The target is an S100 protein: MSELEKAMMALIEVFHQYSRKEGDKRKLKKSELKELINNELTHFLEEIKEQEAVDKVMETLDSDGDGECDFQEFMAFIAMITAACHEFFTQE

The starting binder is a nanobody: QLQLVESGGGLVQAGGSMRLSCAASGSSSKSVSGWHRQAPGKQRELVAAILADRTRYDDSVKGRFTISRDNTKNTVYLQMNSLKVEDTAVYYCARRELLDYYEDYWGQGTQVTVSS

Folding the sequences together gives this model.
């Protein structure tokens, strides 16, 4: 399995680890998204402690307006962060 | 409102060493940090960047400069060794705030002067 394929499977696996912790959902609640960010993105993002910060992140992702994040919205979030880091880190 | 403060600049002789520090204060720290420099009459250029354990350097400073981060002090360092006159510049630290739509934060700059 290539490095790219490994990265893709890791994204899927991490999403499901958090989305199925509570309830029956294939979506991340605000609390599950907060946990995911604070446990899995500790080097990319500052720890989220305030509810307002969670709300801002969810507002950015939540195109449906239901207060939850599906896998497609999660992937858009990851793409946004990765692109911002790539742009800064590679300078061009 | 992240605030970045550089320190450690000054005058040094060629072949010498200097360490710059960038302390961050405010509501949060950010994931990617870097040092830029601007020499007289030139454009500002990236010198080094750090994300977690990953670093990148401009070719002109590879092997001489080292960027590092102390998360307990929310501080980023630039260790500059084997300094050359062409390293003379104002050095700026920068961070990118990923959650606030890619906003970059900059310090005021610290002068580094390398004399022959």
């Amino acid at each position: 399995m290539s490095e790219l394929e490994k990265a893709m499977m890791a994204l899927i696996e991490v999403f499901h680890q958090y989305s199925r912790k509570e309830g029956d959902k294939r979506k991340l609640k605000k609390s599950e998204l907060k946990e995911l960010i604070n446990n899995e993105l500790t080097h990319f993002l500052e720890e989220i402690k305030e509810q307002e910060a969670v709300d801002k992140v969810m507002e950015t992702l939540d195109s449906d307006g239901d207060g939850e994040c599906d896998f497609q919205e999660f992937m858009a979030f990851i793409a946004m962060i990765t692109a911002a880091c790539h742009e800064f880190f590679t300078q061009e | 409102q992240l605030q970045l403060v550089e320190s450690g600049g000054g005058l040094v002789q060629a072949g010498g060493s200097m360490r710059l520090s960038c302390a961050a204060s405010g509501s949060s720290s950010k994931s990617v940090s870097g040092w830029h420099r601007q020499a007289p009459g030139k454009q500002r250029e990236l010198v080094a960047a750090i994300l977690a354990d990953r670093t990148r350097y401009d070719d002109s400073v590879k092997g001489r400069f080292t960027i590092s981060r102390d998360n307990t002090k929310n501080t980023v360092y630039l260790q500059m060794n084997s300094l050359k006159v062409e390293d003379t510049a104002v050095y700026y630290c920068a961070r990118r705030e990923l959650l606030d739509y890619y906003e970059d934060y900059w310090g005021q700059g610290t002068q580094v002067t390398v004399s022959s």

The site combines the target's helical residues V57, F77, I81, A84, C85 and E87 to T90 with its loop residues T42 to E46 and Q91. All structures and outcomes here are model predictions, not experimental results.

Numbering runs sequentially along each chain, without an antibody scheme. Every mutation lies in one of the binder's three binding loops, CDR1 to CDR3, and is made on the best design so far, called the current lead.

## Trial 1

Q: The starting design has no reliable pose, so its contacts are unknown. Is the A49W/R54K/R96K variant, altered in CDR2 and CDR3, predicted to be worse at binding?

A: Yes, it is worse, and the start remains the current lead. The variant has no reliable pose either, so contacts cannot explain the result.

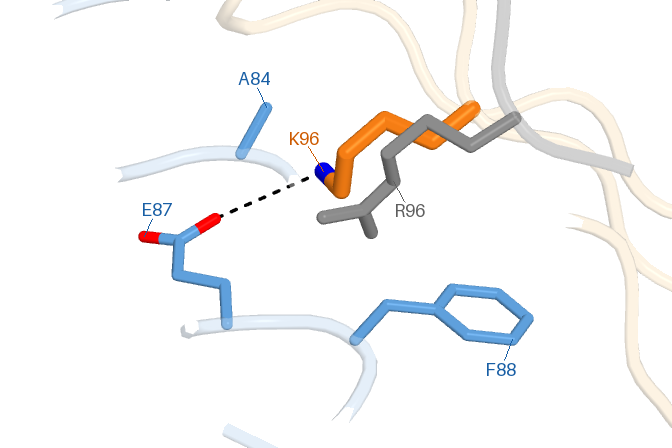
R96K near target A84, E87 and F88, with the old side chain gray, the new one orange and target residues blue. Dashes in these pictures mark polar contacts in a single prediction; the text counts only contacts that most of the models share.

## Trial 2

Q: S28K/V32P/R56N changes two CDR1 residues and one in CDR2, none with known contacts. Is predicted binding tighter or looser?

A: Tighter, and this becomes the current lead. A defined pose appears: P32 rests on target F88, N56 lies against target F89 and hydrogen-bonds to its backbone, and K28 grazes target E46. Proline may stiffen CDR1 while asparagine anchors CDR2, but their contributions cannot be separated.

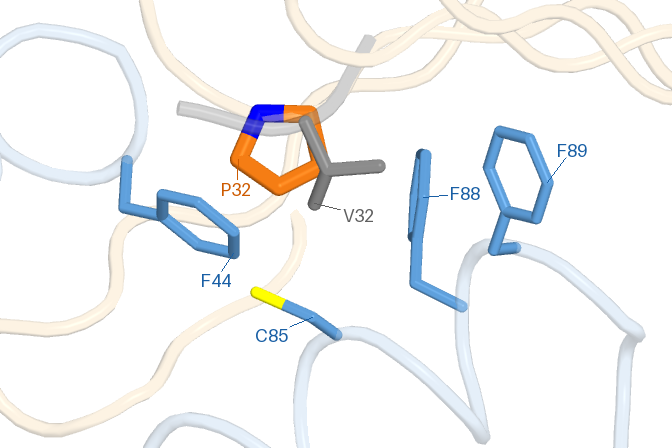
V32P beside target F44, C85, F88 and F89.

## Trial 3

Q: I50 in CDR2 only brushes target F89. Does I50P undermine the current lead's predicted binding?

A: Yes, severely, and it is discarded. No dependable pose remains. Proline removes a backbone NH and restricts the chain, so it may distort the segment that presents neighbouring A49 and L51 to the target.

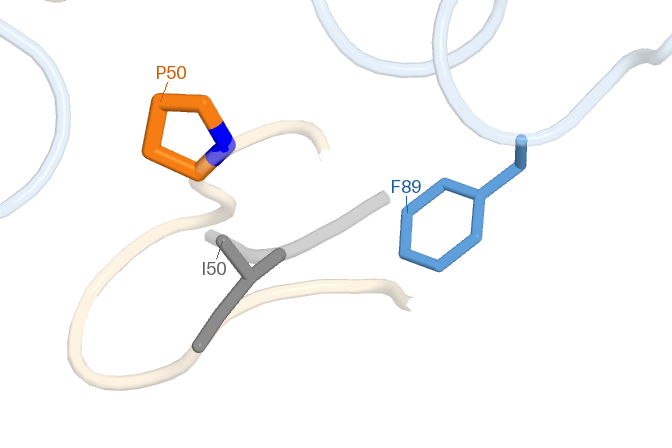
I50P beside target F89.

## Trial 4

Q: In CDR2, A49, L51 and R54 all lean on target F89, and L51 also meets target F44 and C85. How does A49G/L51D/R54W compare with the current lead in predicted affinity?

A: It falls far short and cannot be placed with confidence. Putting charged aspartate in a hydrophobic patch is a plausible cause, though the other mutations may contribute.

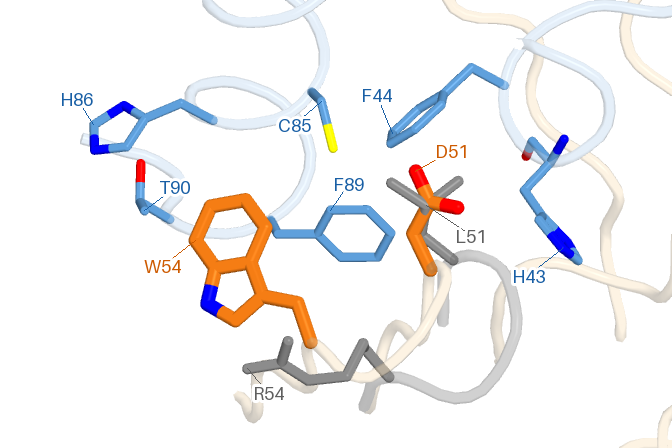
L51D/R54W with target H43, F44, C85 and F89.

## Trial 5

Q: L51 contacts target F44, C85 and F89, and A52 touches target H43. In CDR3, R96 contacts target A84 and F88 and forms a salt bridge with target E87. Is L51F/A52S/R96Y predicted to bind worse than the current lead?

A: Yes, far worse, with no clear pose. Loss of the salt bridge or crowding by the larger F51 could be responsible.

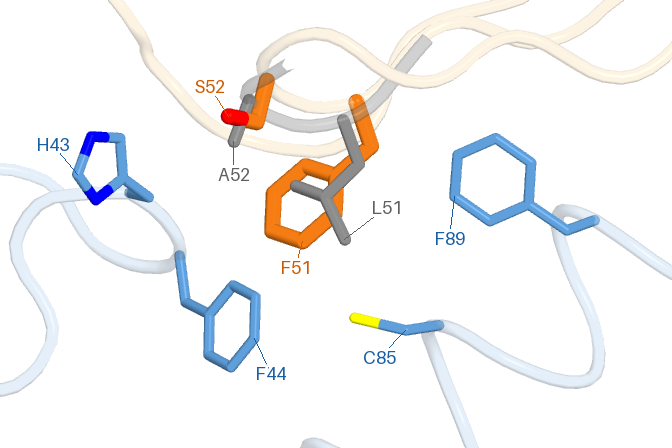
L51F/A52S with target H43, F44, C85 and F89.

## Trial 6

Q: K28 grazes target E46, L51 sits among target F44, C85 and F89, and L98 in CDR3 meets target L45, A84 and C85. Is modelled binding tighter or looser after K28N/L51Q/L98K?

A: Much looser, and the pose becomes uncertain. Two leucines give way to polar or charged side chains, which probably suit this greasy surface poorly.

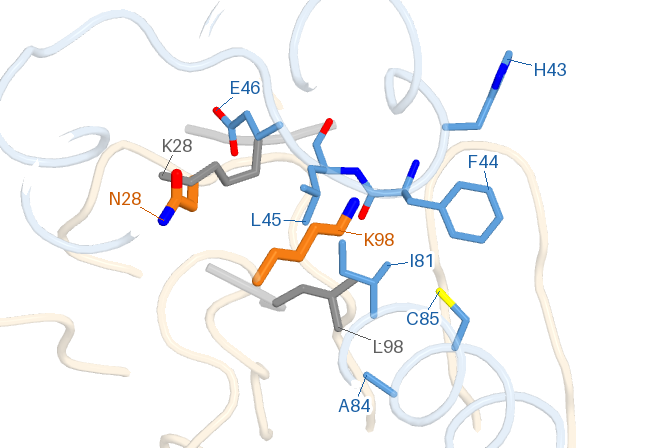
K28N/L98K near target L45, E46, A84 and C85.

## Trial 7

Q: R96 hydrogen-bonds to the backbone of target A84, lies along target A84 and F88, and pairs with target E87. Does R96V undermine the current lead's predicted binding?

A: Yes, it does, and no reliable pose is left. This single mutation shows that the arginine matters to the model, presumably because short, neutral valine can supply neither its reach nor its polar bonds.

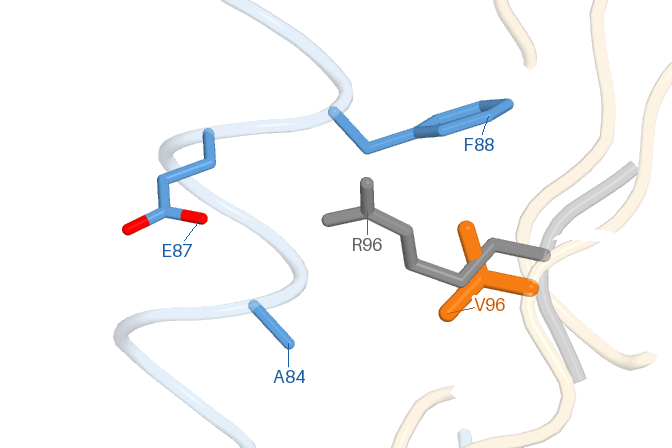
R96V beside target A84, E87 and F88.

## Trial 8

Q: S31 in CDR1 skims target F44, while I50 and T55 in CDR2 skim target F89. How does the expected affinity of S31F/I50F/T55V compare with the current lead's?

A: It falls well below it, without a convincing pose. Such light contacts explain little, although two new aromatic rings may be hard to accommodate.

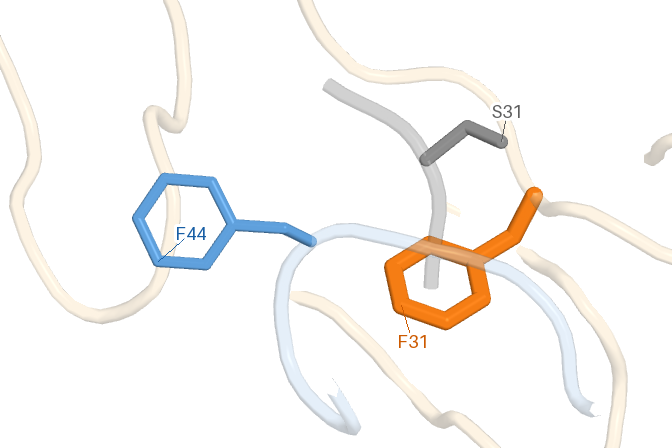
S31F near target F44, with the variant laid onto the earlier design's pose.

## Trial 9

Q: P32 rests on target F88, A49 rests on target F89, and I50 just reaches that same residue. Is P32F/A49W/I50F predicted to be a worse binder than the current lead?

A: Yes, much worse, and its placement is unresolved. All three side chains grow, perhaps filling space that the target's own rings need.

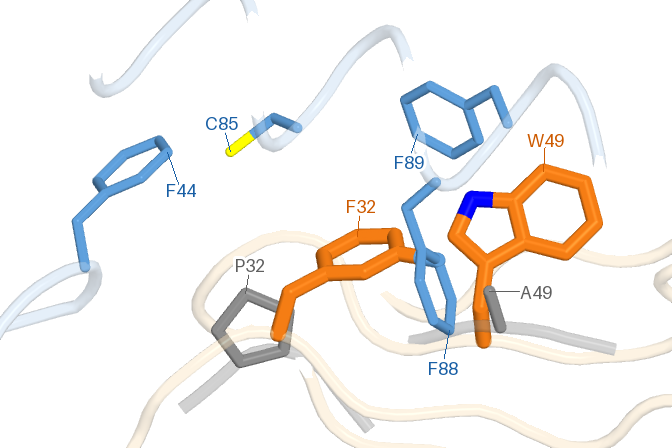
P32F/A49W with target F44, C85, F88 and F89.

## Trial 10

Q: In CDR3, R95 brushes target F88, L98 contacts target L45, A84 and C85, and Y101 has no lasting contact. Is computed binding tighter or looser after R95P/L98Y/Y101E?

A: Far looser, with no trustworthy pose. Proline may reshape the loop, or tyrosine may be too large for the leucine's place.

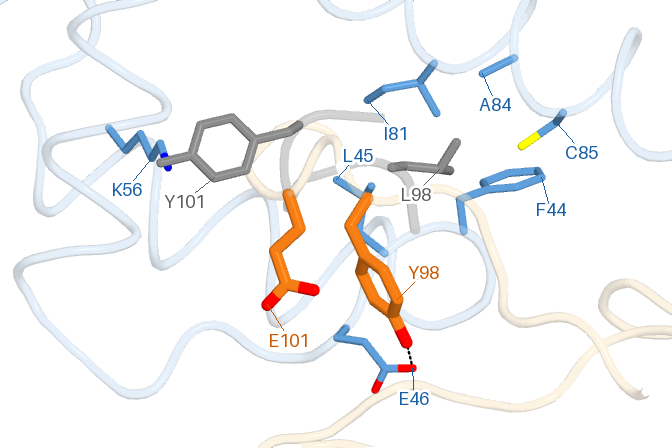
L98Y/Y101E with target L45, K56, I81, A84 and C85.

## Trial 11

Q: K28 grazes target E46, R54 lies on target F89, and L99 in CDR3 nestles among target L45, V57 and F77. Does K28W/R54M/L99F undermine the current lead's modelled binding?

A: Yes, it does, so the trial 2 design stays. The pose is no longer clear. A rigid ring at binder position 99 may fit less well than leucine, but that change is not tested alone.

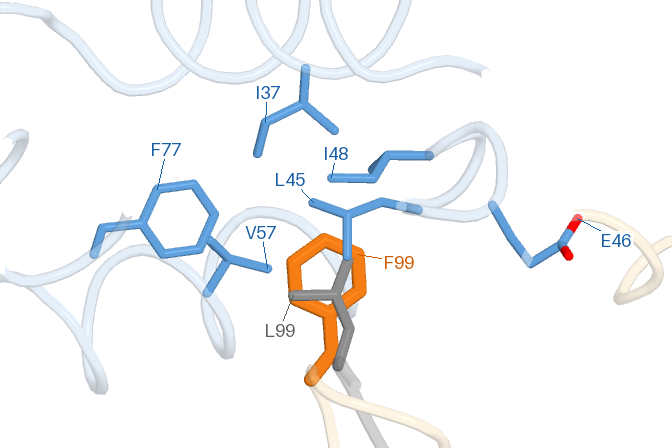
L99F with target L45, I48, V57 and F77.

## Trial 12

Q: S31 makes only glancing contact with target F44. How does S31G compare with the current lead in predicted affinity?

A: It outperforms it by a wide margin and becomes the current lead. G31 forms backbone-to-backbone hydrogen bonds with target H43 and F44. Glycine, flexible and without a side chain, probably lets CDR1 approach the target loop more closely.

Elsewhere, K30 gains contact with target L45, and P32 and the binder's framework residue L46 reach target F89. Packing is lost between L51 and target C85, R54 and target F89, and L98 and target L45.

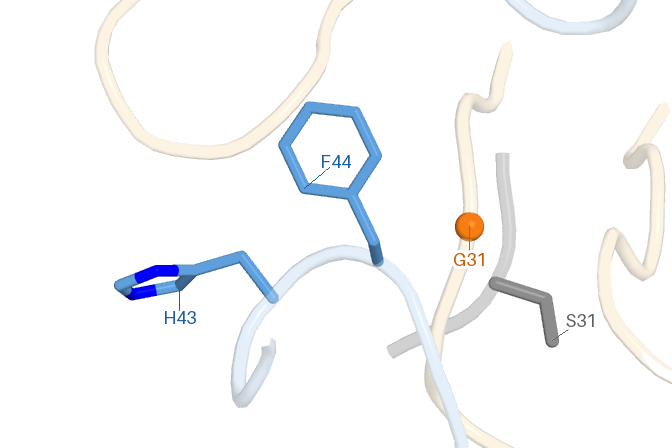
S31G beside target H43 and F44.

## Trial 13

Q: R54 now only skims target F89, L99 sits against target L45, V57 and F77, and Y102 in CDR3 rests on target A84. Is R54Y/L99M/Y102R predicted to bind worse than the current lead?

A: No, it is better, and all three mutations are carried forward. Y54 packs against target F89, M99 keeps the leucine's partners, and R102 hardly reaches target A84. Aromatic packing and methionine's adaptable shape may both help, though no mutation can be credited alone.

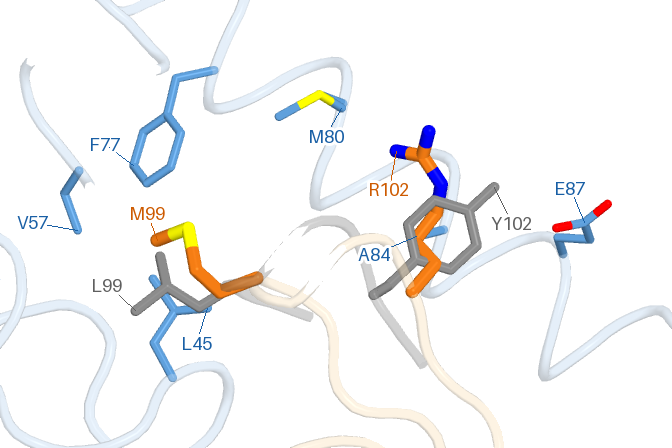
L99M/Y102R with target L45, V57, F77, A84 and E87.

## Trial 14

Q: P32 fits against target C85, F88 and F89, S33 brushes target F88, and R96 engages target A84, E87 and F88. Is predicted binding tighter or looser after P32I/S33F/R96Y?

A: Much looser. The pose shifts, and although I32 keeps the proline's partners, F33 finds no steady contact and Y96 retains only target F88. Binder L46 moves from target F89 to F88, while L51 loses target H43 and A94 loses target F88. Losing the arginine's polar bonds probably contributes, consistent with trial 7.

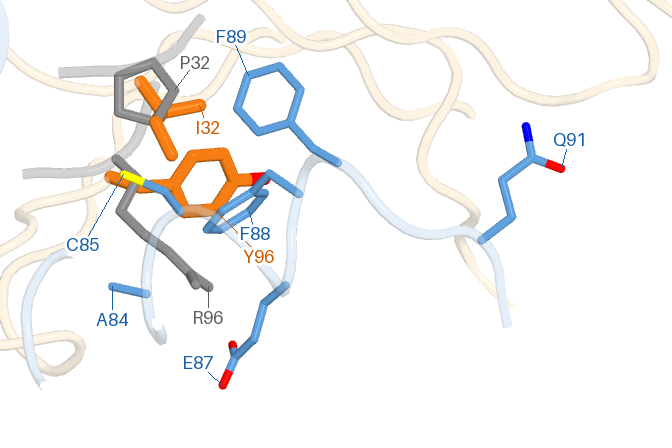
P32I/R96Y with target A84, C85, E87, F88 and F89.

## Trial 15

Q: P32Y changes only the CDR1 proline that meets target C85, F88 and F89. Does it undermine the current lead's predicted binding?

A: Yes, greatly. Y32 touches the same residues, but G31 loses its backbone bond to target H43, and L51 loses its packing with target H43 and F89. Proline's compactness or rigidity therefore seems to support the contacts around it.

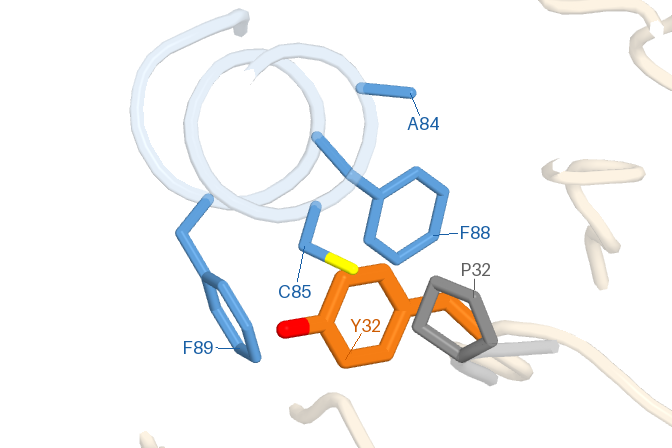
P32Y beside target A84, C85, F88 and F89.

## Trial 16

Q: A49 contacts target F88 and F89, Y54 lies on target F89, and M99 meets target L45, V57 and F77. How does A49F/Y54W/M99V compare with the current lead in expected affinity?

A: It falls far short and has no dependable pose. Larger CDR2 side chains may crowd the target's rings, while valine may be too short to replace methionine.

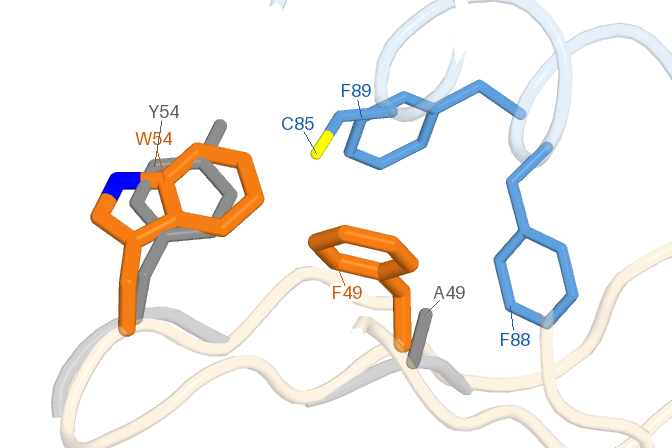
A49F/Y54W with target C85, F88 and F89.

## Trial 17

Q: In CDR1, K30 runs along target T42, H43, L45 and E46, and G34 grazes target F88. L98 sits among target F44, I81, A84 and C85. Is K30N/G34N/L98R predicted to bind worse than the current lead?

A: Yes, far worse. N30 keeps a hydrogen bond to the backbone of target T42 but packs only against target H43. R98 leaves the hydrophobic patch for a salt bridge with target E46. The pose shifts, separating K28 and S29 from target E46 and breaking the bond between G31 and target H43.

N34 and M99 gain hydrogen bonds to the backbones of target F88 and F44, respectively. These new bonds apparently cannot repay the lost packing and the disturbance to CDR1.

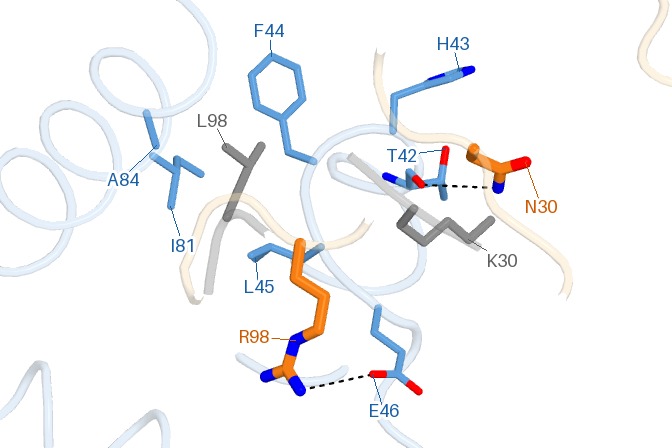
K30N/L98R with target T42, H43, F44, E46 and I81.

## The final design

The best design overall comes from trial 13: QLQLVESGGGLVQAGGSMRLSCAASGSKSKGPSGWHRQAPGKQRELVAAILADYTNYDDSVKGRFTISRDNTKNTVYLQMNSLKVEDTAVYYCARRELMDYREDYWGQGTQVTVSS

It carries S28K/S31G/V32P/R54Y/R56N/L99M/Y102R, has a confidently modelled interface, and is predicted to bind far better than the start.

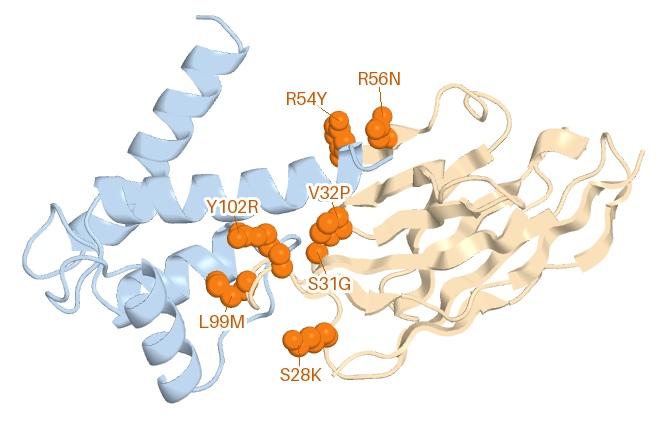
The whole final complex, with the target pale blue, the binder pale orange and side chains that differ from the start as orange spheres.

Along the target loop from T42 to E46, the predictions favor a close approach by CDR1, with K30 lying along the loop and glycine at binder position 31 allowing backbone pairing. Around target F88 and F89, they favor compact P32 and A49, accompanied by hydrophobic L51, aromatic Y54 and hydrogen-bonding N56. In CDR3, they favor arginine at 96 to pair with target E87, and nonpolar, nonaromatic L98 and M99 to cover the patch that includes target L45, V57, F77 and I81.

The predictions argue against proline at binder position 50, tyrosine at 32 and valine at 96, each tested alone. With less certainty, because the mutations come in groups, they also argue against bulky rings at 31, 49 and 99 and polar or charged replacements for L51 and L98.